The binder covers a mostly helical surface of its target, COP9 signalosome subunit 8. One part of this surface is a helix end running into a loop, and the other is a helix bearing asparagines, a tyrosine and positively charged side chains.

The target sequence is: MPVAVMAESAFSFKKLLDQCENQELEAPGGIATPPVYGQLLALYLLHNDMNNARYLWKRIPPAIKSAHSELGGIWSVGQRIWQRDFPGIYTTISAHQWSEAVQPIMEALRGSVSSWLIKLDLFSKCCDVDVSQ

The starting design, a 63-residue minibinder with two helices and a tail, is: MSQDEKDKAEIIRMDLEKILPTINEIKAAIRKGKSKEVVLAKLNIIENLISVIKIVIKAPPGP

In silico complex, binder last:
Amino acid sequence: MPVAVMAESAFSFKKLLDQCENQELEAPGGIATPPVYGQLLALYLLHNDMNNARYLWKRIPPAIKSAHSELGGIWSVGQRIWQRDFPGIYTTISAHQWSEAVQPIMEALRGSVSSWLIKLDLFSKCCDVDVSQ
Amino acid sequence: MSQDEKDKAEIIRMDLEKILPTINEIKAAIRKGKSKEVVLAKLNIIENLISVIKIVIKAPPGP
């Protein structure tokens, strides 16, 4: 079987999100590990849950953010989503080397952006046909 | 109420809704004679929920 990136299974990523939320909730002292925070943040972006992504970012201790630059990288992808910079999202994801925990989620997000770009291009072509009289 | 205030309130509500079910799990664990460690782990979950709620309450508005 070729290695297909299973970017596609919304159920699988939803299960991973639930697992990561439980891991944070169960964490001693209320402070999860950087891989848990990275997965949570990326999964909220993938699910377009900007409210949870924003409040996760507000609750991650500053010391963890400064010690683990990957978290800032994930957040910067989120900022481009809010700016509706769709090509910028794609290039930002593609330029970064993500950890093993975060990589599959970012591949799925990149695939979603590629689909958005294809749909926008098709819509533009439909508009061009409609305008040509 | 501003959209930022509504967004904050929704996060707080979601966390608050987890507290009573966890308390009920603790009561059930005690009735079943579960170990002290099981009960303490569930109490830790409540502590974490309260700590997150406090952080959210104090969080400045906006992104």

All structures and binding effects here are computed rather than measured, and they may be mistaken. Each candidate is compared with the parent sequence, the best design so far, and mutations always refer to the binder.

## Candidate 1: L49Y

L49Y scores far below the parent sequence. Leu49, in the binder's second helix, rests against the target's Leu25, but with tyrosine the model finds no reliable placement for the binder. A bulky ring with a hydroxyl probably fits poorly in this leucine-to-leucine contact.

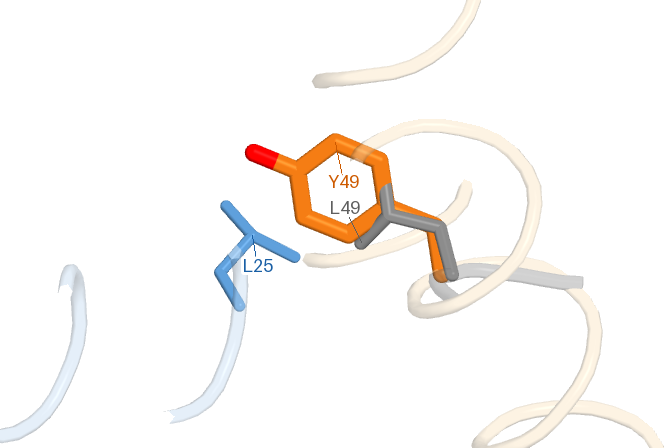
L49Y overlaid on the parent complex near Leu25, with the old side chain gray, the new one orange and target residues blue. Each close-up shows one of several predicted models, with close polar atoms joined by dashes; the description keeps to bonds found in a majority of the models.

## Candidate 2: D4N

D4N makes the binder much less likely to bind, by the model. Asp4, in the first helix, forms a salt bridge with the target's Arg54. Asparagine has a similar shape but no charge, and the complex becomes uncertain, suggesting that the charge matters.

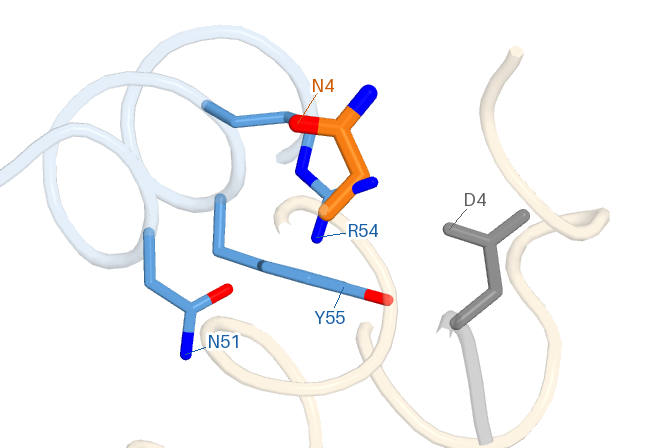
D4N overlaid on the parent complex, beside the target's Asn51, Arg54 and Tyr55.

## Candidate 3: M14L

With M14L, the candidate scores well below its parent. Met14, in the first helix, only grazes the target's Asn52, yet leucine leaves no dependable arrangement. So faint a contact does not explain the drop.

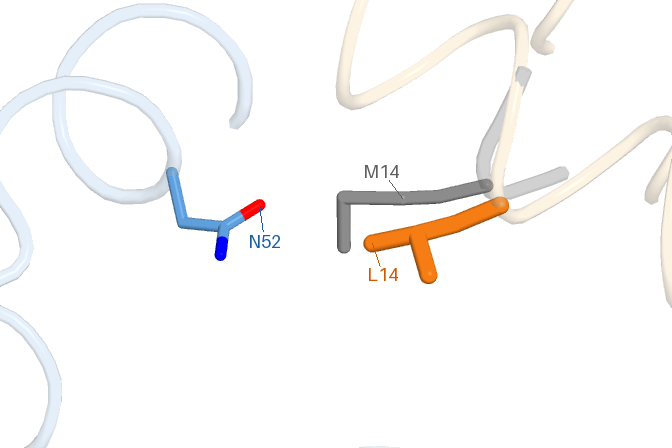
M14L overlaid on the parent complex, near the target's Asn52.

## Candidate 4: D4E and N48S

Together, D4E and N48S score far below the parent sequence. The binder's Asp4 pairs with the target's Arg54, while its Asn48 hydrogen-bonds to the target backbone at Leu25, Ala27 and Gly30. No convincing complex emerges. Glutamate may be too long or serine too short, but their effects cannot be separated.

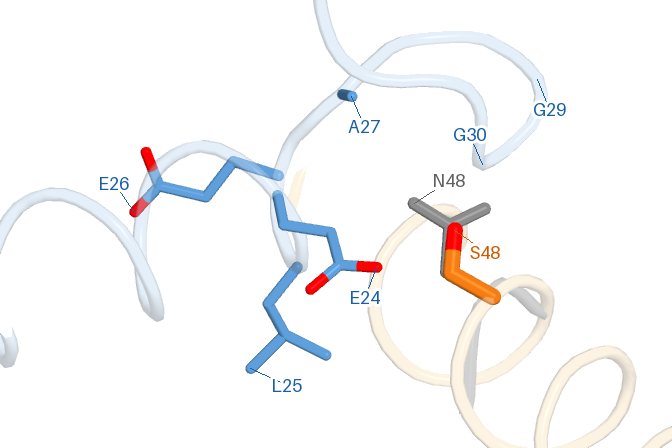
N48S overlaid on the parent complex, beside target residues Glu24 to Ala27, Gly29 and Gly30.

## Candidate 5: G62F

G62F is less likely to bind, by the model. In the binder's tail, the backbone of Gly62 hydrogen-bonds to the target's Arg54 and Lys58. Phenylalanine instead lies against those residues and Tyr55, and the binder's Ala59 gains contact with Lys58. The added packing apparently fails to repay the lost hydrogen bonds.

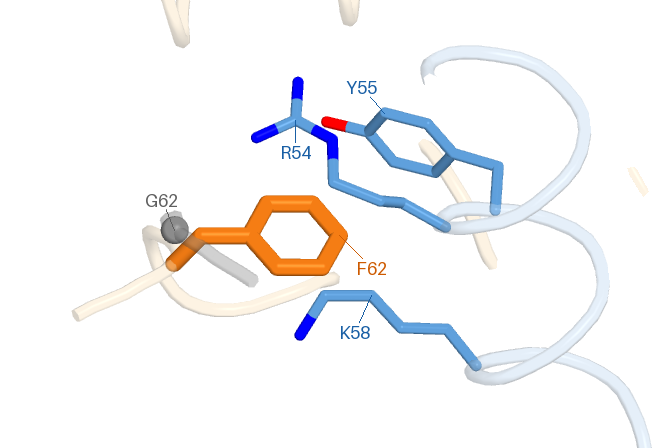
G62F with the target's Arg54, Tyr55 and Lys58.

## Candidate 6: I11M

I11M scores far below the parent sequence. Ile11, in the first helix, nestles against the target's Asn51, Asn52 and Tyr55. With methionine the binder has no well-defined position, perhaps because this site prefers a compact, branched side chain to a long, flexible one.

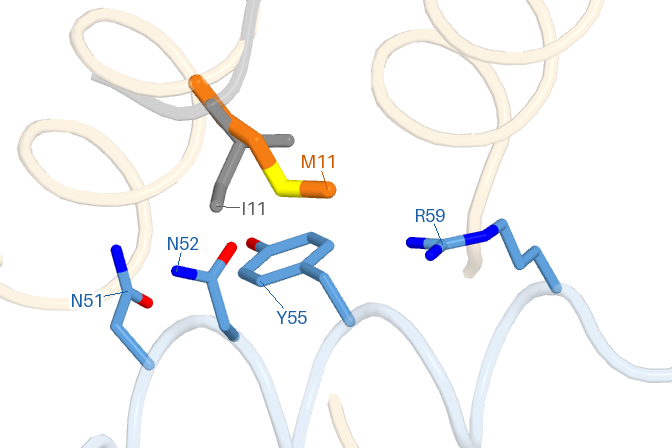
I11M overlaid on the parent complex, with the target's Asn51, Asn52, Tyr55 and Arg59.

## Candidate 7: G62W

By the model, G62W is far less likely to bind. Tryptophan replaces the glycine whose backbone bonds to the target's Arg54 and Lys58, and no trustworthy complex results. As with phenylalanine, a large ring may keep the tail from lying close.

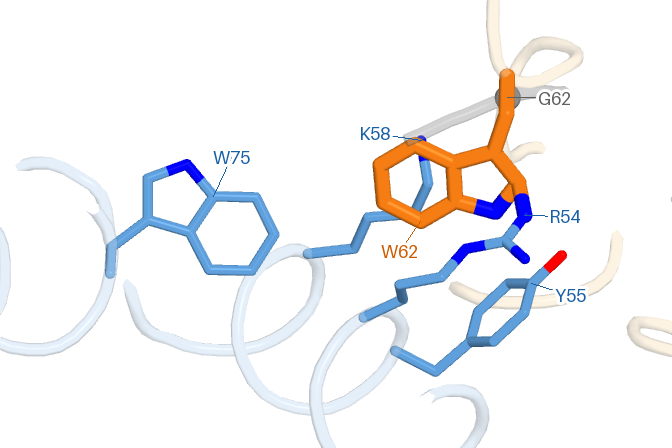
G62W with the target's Arg54, Tyr55, Lys58 and Trp75.

## Candidate 8: M14K

M14K scores above the parent sequence. Methionine only brushes the target's Asn52, and lysine makes no lasting contact, although the binder's Pro63 now meets the target's Trp82. Lysine may suit an exposed position, but its own contacts do not explain the gain. M14K is carried forward.

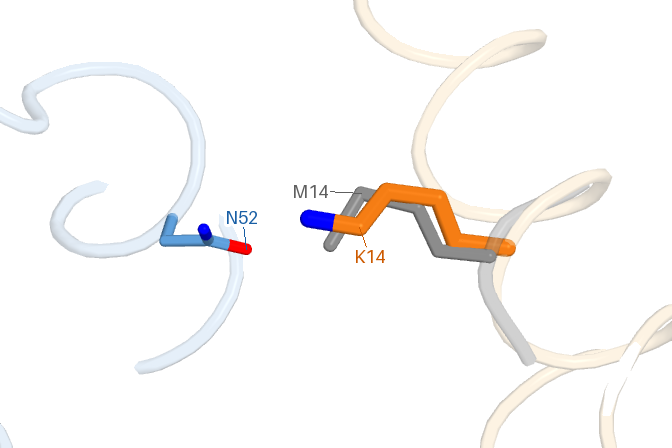
M14K near the target's Asn52.

## Candidate 9: I55T

The I55T candidate scores below its new parent. Ile55, in the binder's second helix, leans on the target's Arg59, and threonine does too. Arginine has a nonpolar stalk beneath its charged tip, which the smaller, more polar threonine probably covers less well.

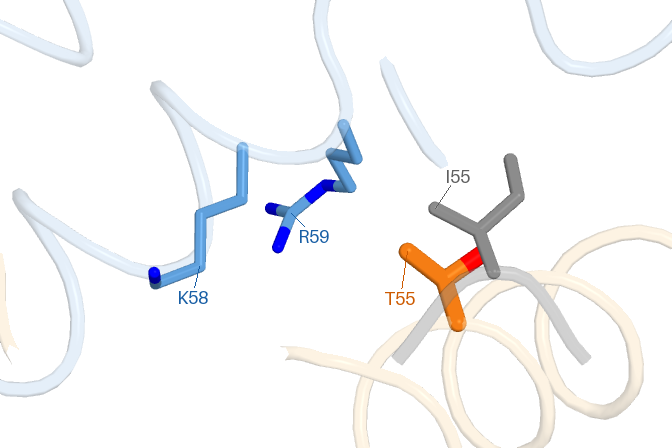
I55T with the target's Lys58 and Arg59.

## Candidate 10: I11V

I11V scores about level with the parent sequence. Valine keeps the contacts with the target's Asn51 and Tyr55 but gives up Asn52, while the binder's Asn48 gains packing against the target's Leu25. A smaller branched side chain seems tolerated, but the parent stays unchanged.

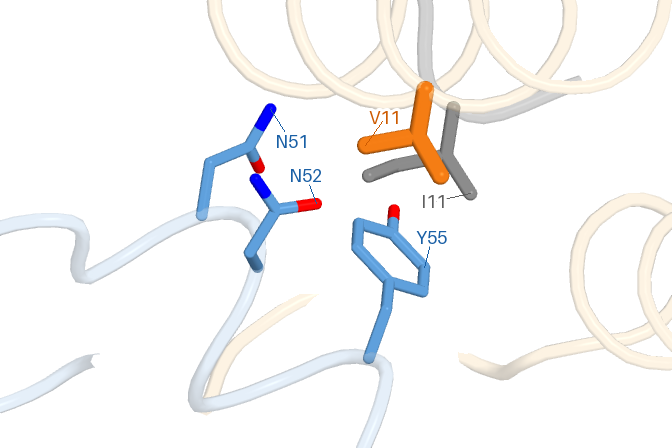
I11V with the target's Asn51, Asn52 and Tyr55.

## Candidate 11: A59L

A59L is much less likely to bind, by the model. The binder's Ala59, in the tail, lightly touches the target's Tyr55 and Lys58, and leucine presses against both. However, the binder's Asp4 loses its salt bridge to Arg54, and its Ile55 loses contact with Arg59. The extra bulk may wedge the partners apart.

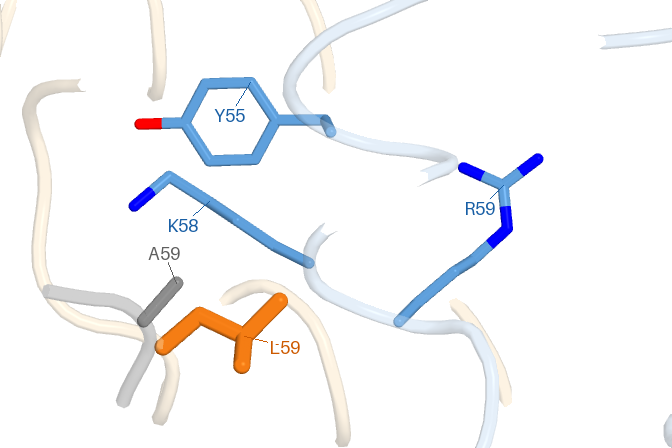
A59L with the target's Tyr55, Lys58 and Arg59.

## Candidate 12: I45T

With I45T, the design scores far below the parent sequence. Ile45, in the second helix, covers the target's Leu25 and Glu26, whereas threonine reaches only Leu25. Less coverage and a hydroxyl near a hydrophobic side chain plausibly account for the loss.

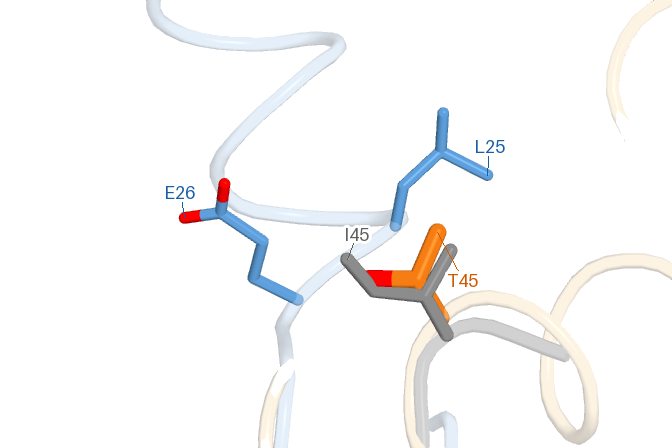
I45T with the target's Leu25 and Glu26.

## Candidate 13: P60K

P60K leaves the binder far less likely to bind, by the model. The backbone of Pro60 accepts a hydrogen bond from the target's Lys58, but with lysine the placement is unreliable. Proline may stiffen the tail usefully, and a positive charge may be unwelcome near this basic surface.

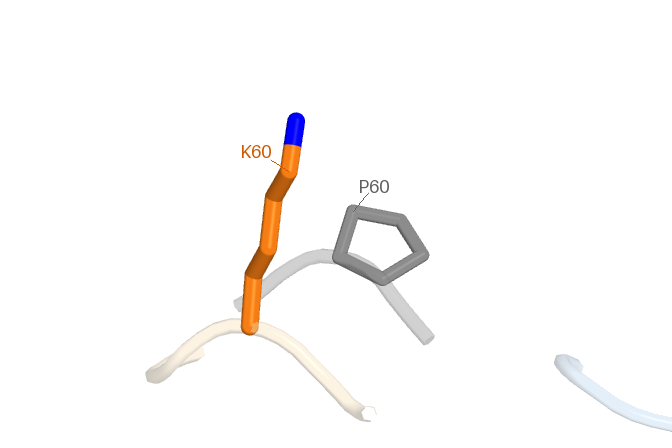
P60K, with no target residue close enough to be drawn.

## Candidate 14: K8Y and I45L

The pair K8Y and I45L scores well below the parent sequence. Lys8, in the binder's first helix, lies against the target's Tyr55, and Ile45 against its Leu25 and Glu26. The model cannot settle on a complex, and either change of shape could be responsible.

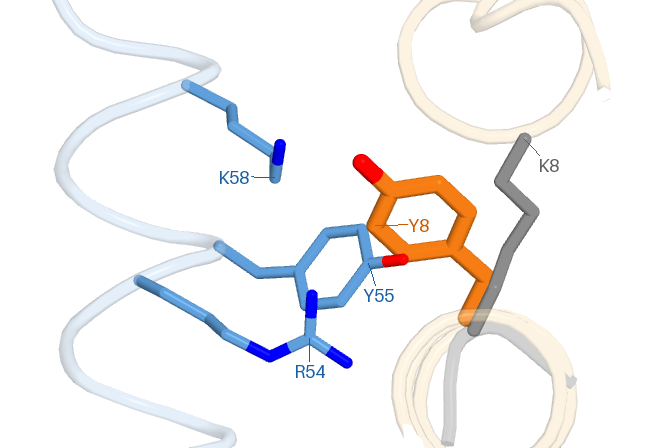
K8Y overlaid on the parent complex, with the target's Arg54, Tyr55 and Lys58.

## Candidate 15: D4Y and G62V

Combining D4Y with G62V makes binding much less likely, by the model. Tyrosine removes the charge that pairs with the target's Arg54, and valine adds bulk where the tail bonds to Arg54 and Lys58. The arrangement becomes uncertain, and neither mutation can be singled out.

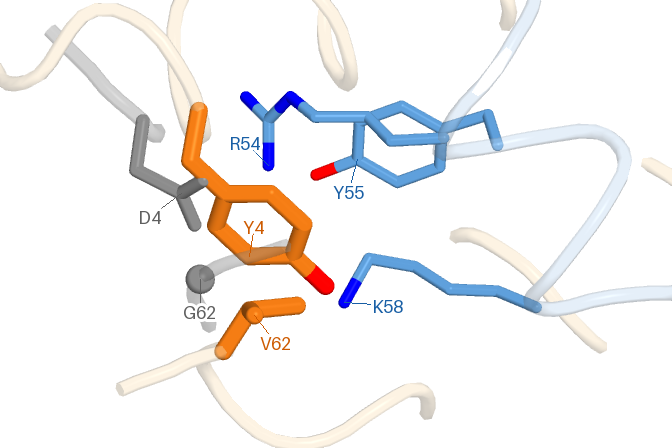
G62V and D4Y overlaid on the parent complex, with the target's Arg54, Tyr55 and Lys58.

## Candidate 16: I11V and V52I

I11V with V52I scores above the parent sequence. The binder's Val11 now touches only the target's Tyr55, while its Ile52, in the second helix, rests on Arg59 as valine did. The binder's Asn48 gains packing with Leu25 and its Pro63 a backbone hydrogen bond to Lys58, though its Asp7 loses bonds to Asn51 and Arg54.

Since I11V alone makes little difference, the gain probably comes from the larger Ile52 or from the combination. Both mutations are carried forward.

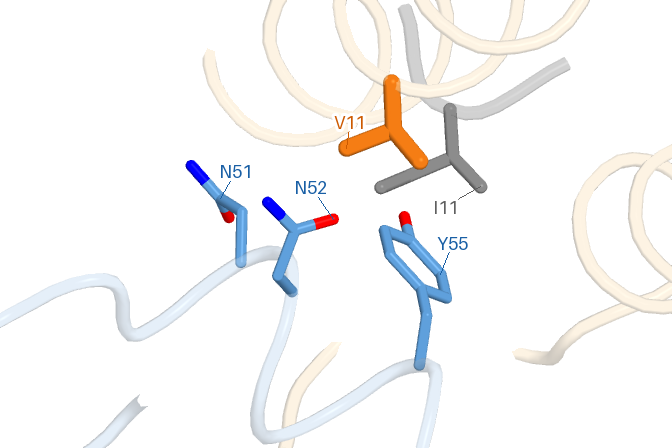
I11V with the target's Asn51, Asn52 and Tyr55.

## Candidate 17: D4W and P63M

D4W plus P63M scores far below the updated parent. The binder's Asp4 loses its salt bridge to the target's Arg54, and its Pro63 contacts with Lys58 and Trp82 disappear. Neither replacement keeps a stable contact, and the binder shifts on the target. Either loss could contribute.

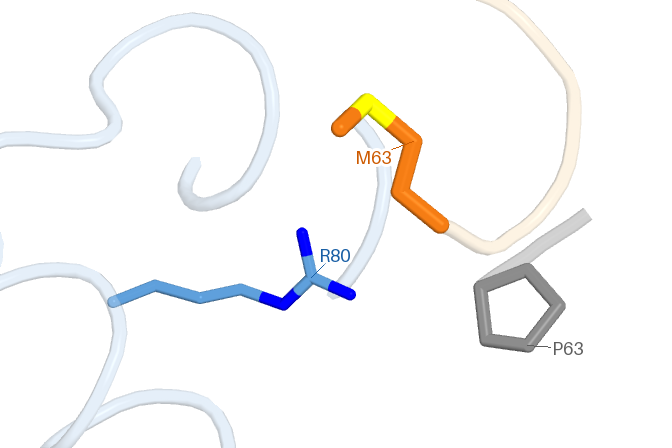
P63M near the target's Arg80, with the parent binder overlaid on the new complex.

## Candidate 18: D15Y

D15Y is more likely to bind, by the model. Asp15, in the first helix, has no persistent target contact, whereas tyrosine skims the target's Glu21, Leu25, Tyr44, Asn52 and Arg59. The binder's Lys14 also gains a salt bridge to Glu21 and a hydrogen bond to Asn52. The ring may fill a gap, and removing the neighboring negative charge may free the lysine. D15Y is kept.

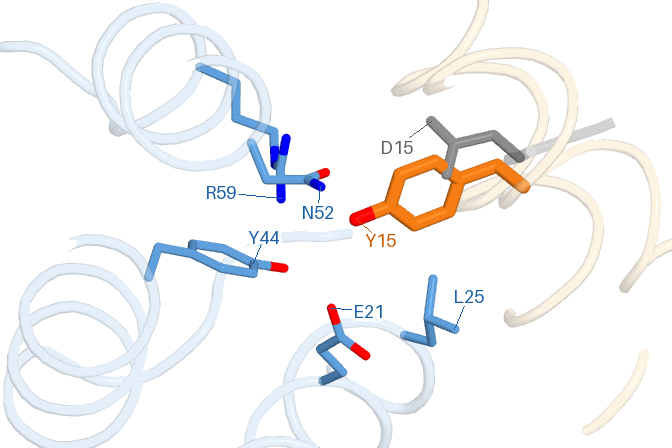
D15Y with the target's Glu21, Leu25, Tyr44, Asn52 and Arg59.

## What the target asks of a binder

The best design carries I11V, M14K, D15Y and V52I. It scores far above the starting design, and its interface is predicted with confidence.

The final sequence is: MSQDEKDKAEVIRKYLEKILPTINEIKAAIRKGKSKEVVLAKLNIIENLISIIKIVIKAPPGP

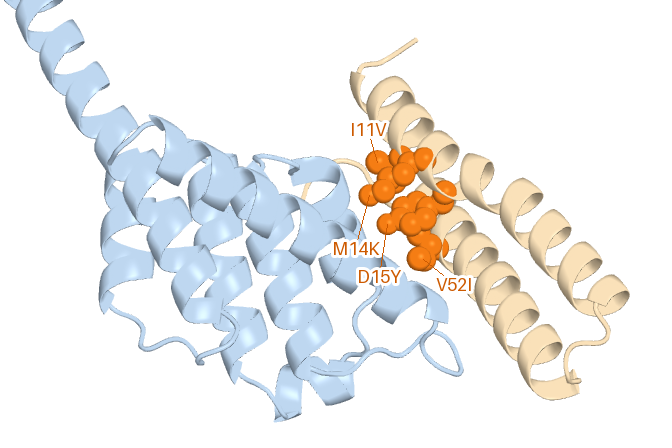
The final complex, with the target pale blue, the binder pale orange and side chains that differ from the start as orange spheres.

Around the target's Leu25, the predictions favor aliphatic side chains at binder positions 45 and 49, with Asn44 and Asn48 hydrogen-bonding to the nearby target backbone. On the target's basic helix, they favor isoleucines at binder positions 52 and 55 against Arg59, and compact branched residues such as Val11 and Val56 against Tyr55.

The binder's Asp4 and Asp7 supply negative charge to the target's Arg54, with Asp7 bonded again in the final model. Its Lys14, with Tyr15 alongside, reaches the target's Glu21 and Asn52. The tail is predicted to do best with Ala59, Pro60, Gly62 and Pro63, laying its backbone along the target's Arg54 and Lys58.

The predictions argue against neutralizing binder position 4, placing threonine at 45 or 55, or introducing methionine at 11, leucine at 14 or tyrosine at 49. They also disfavor bulk at 59 and 62, where added packing can cost contacts the binder already has.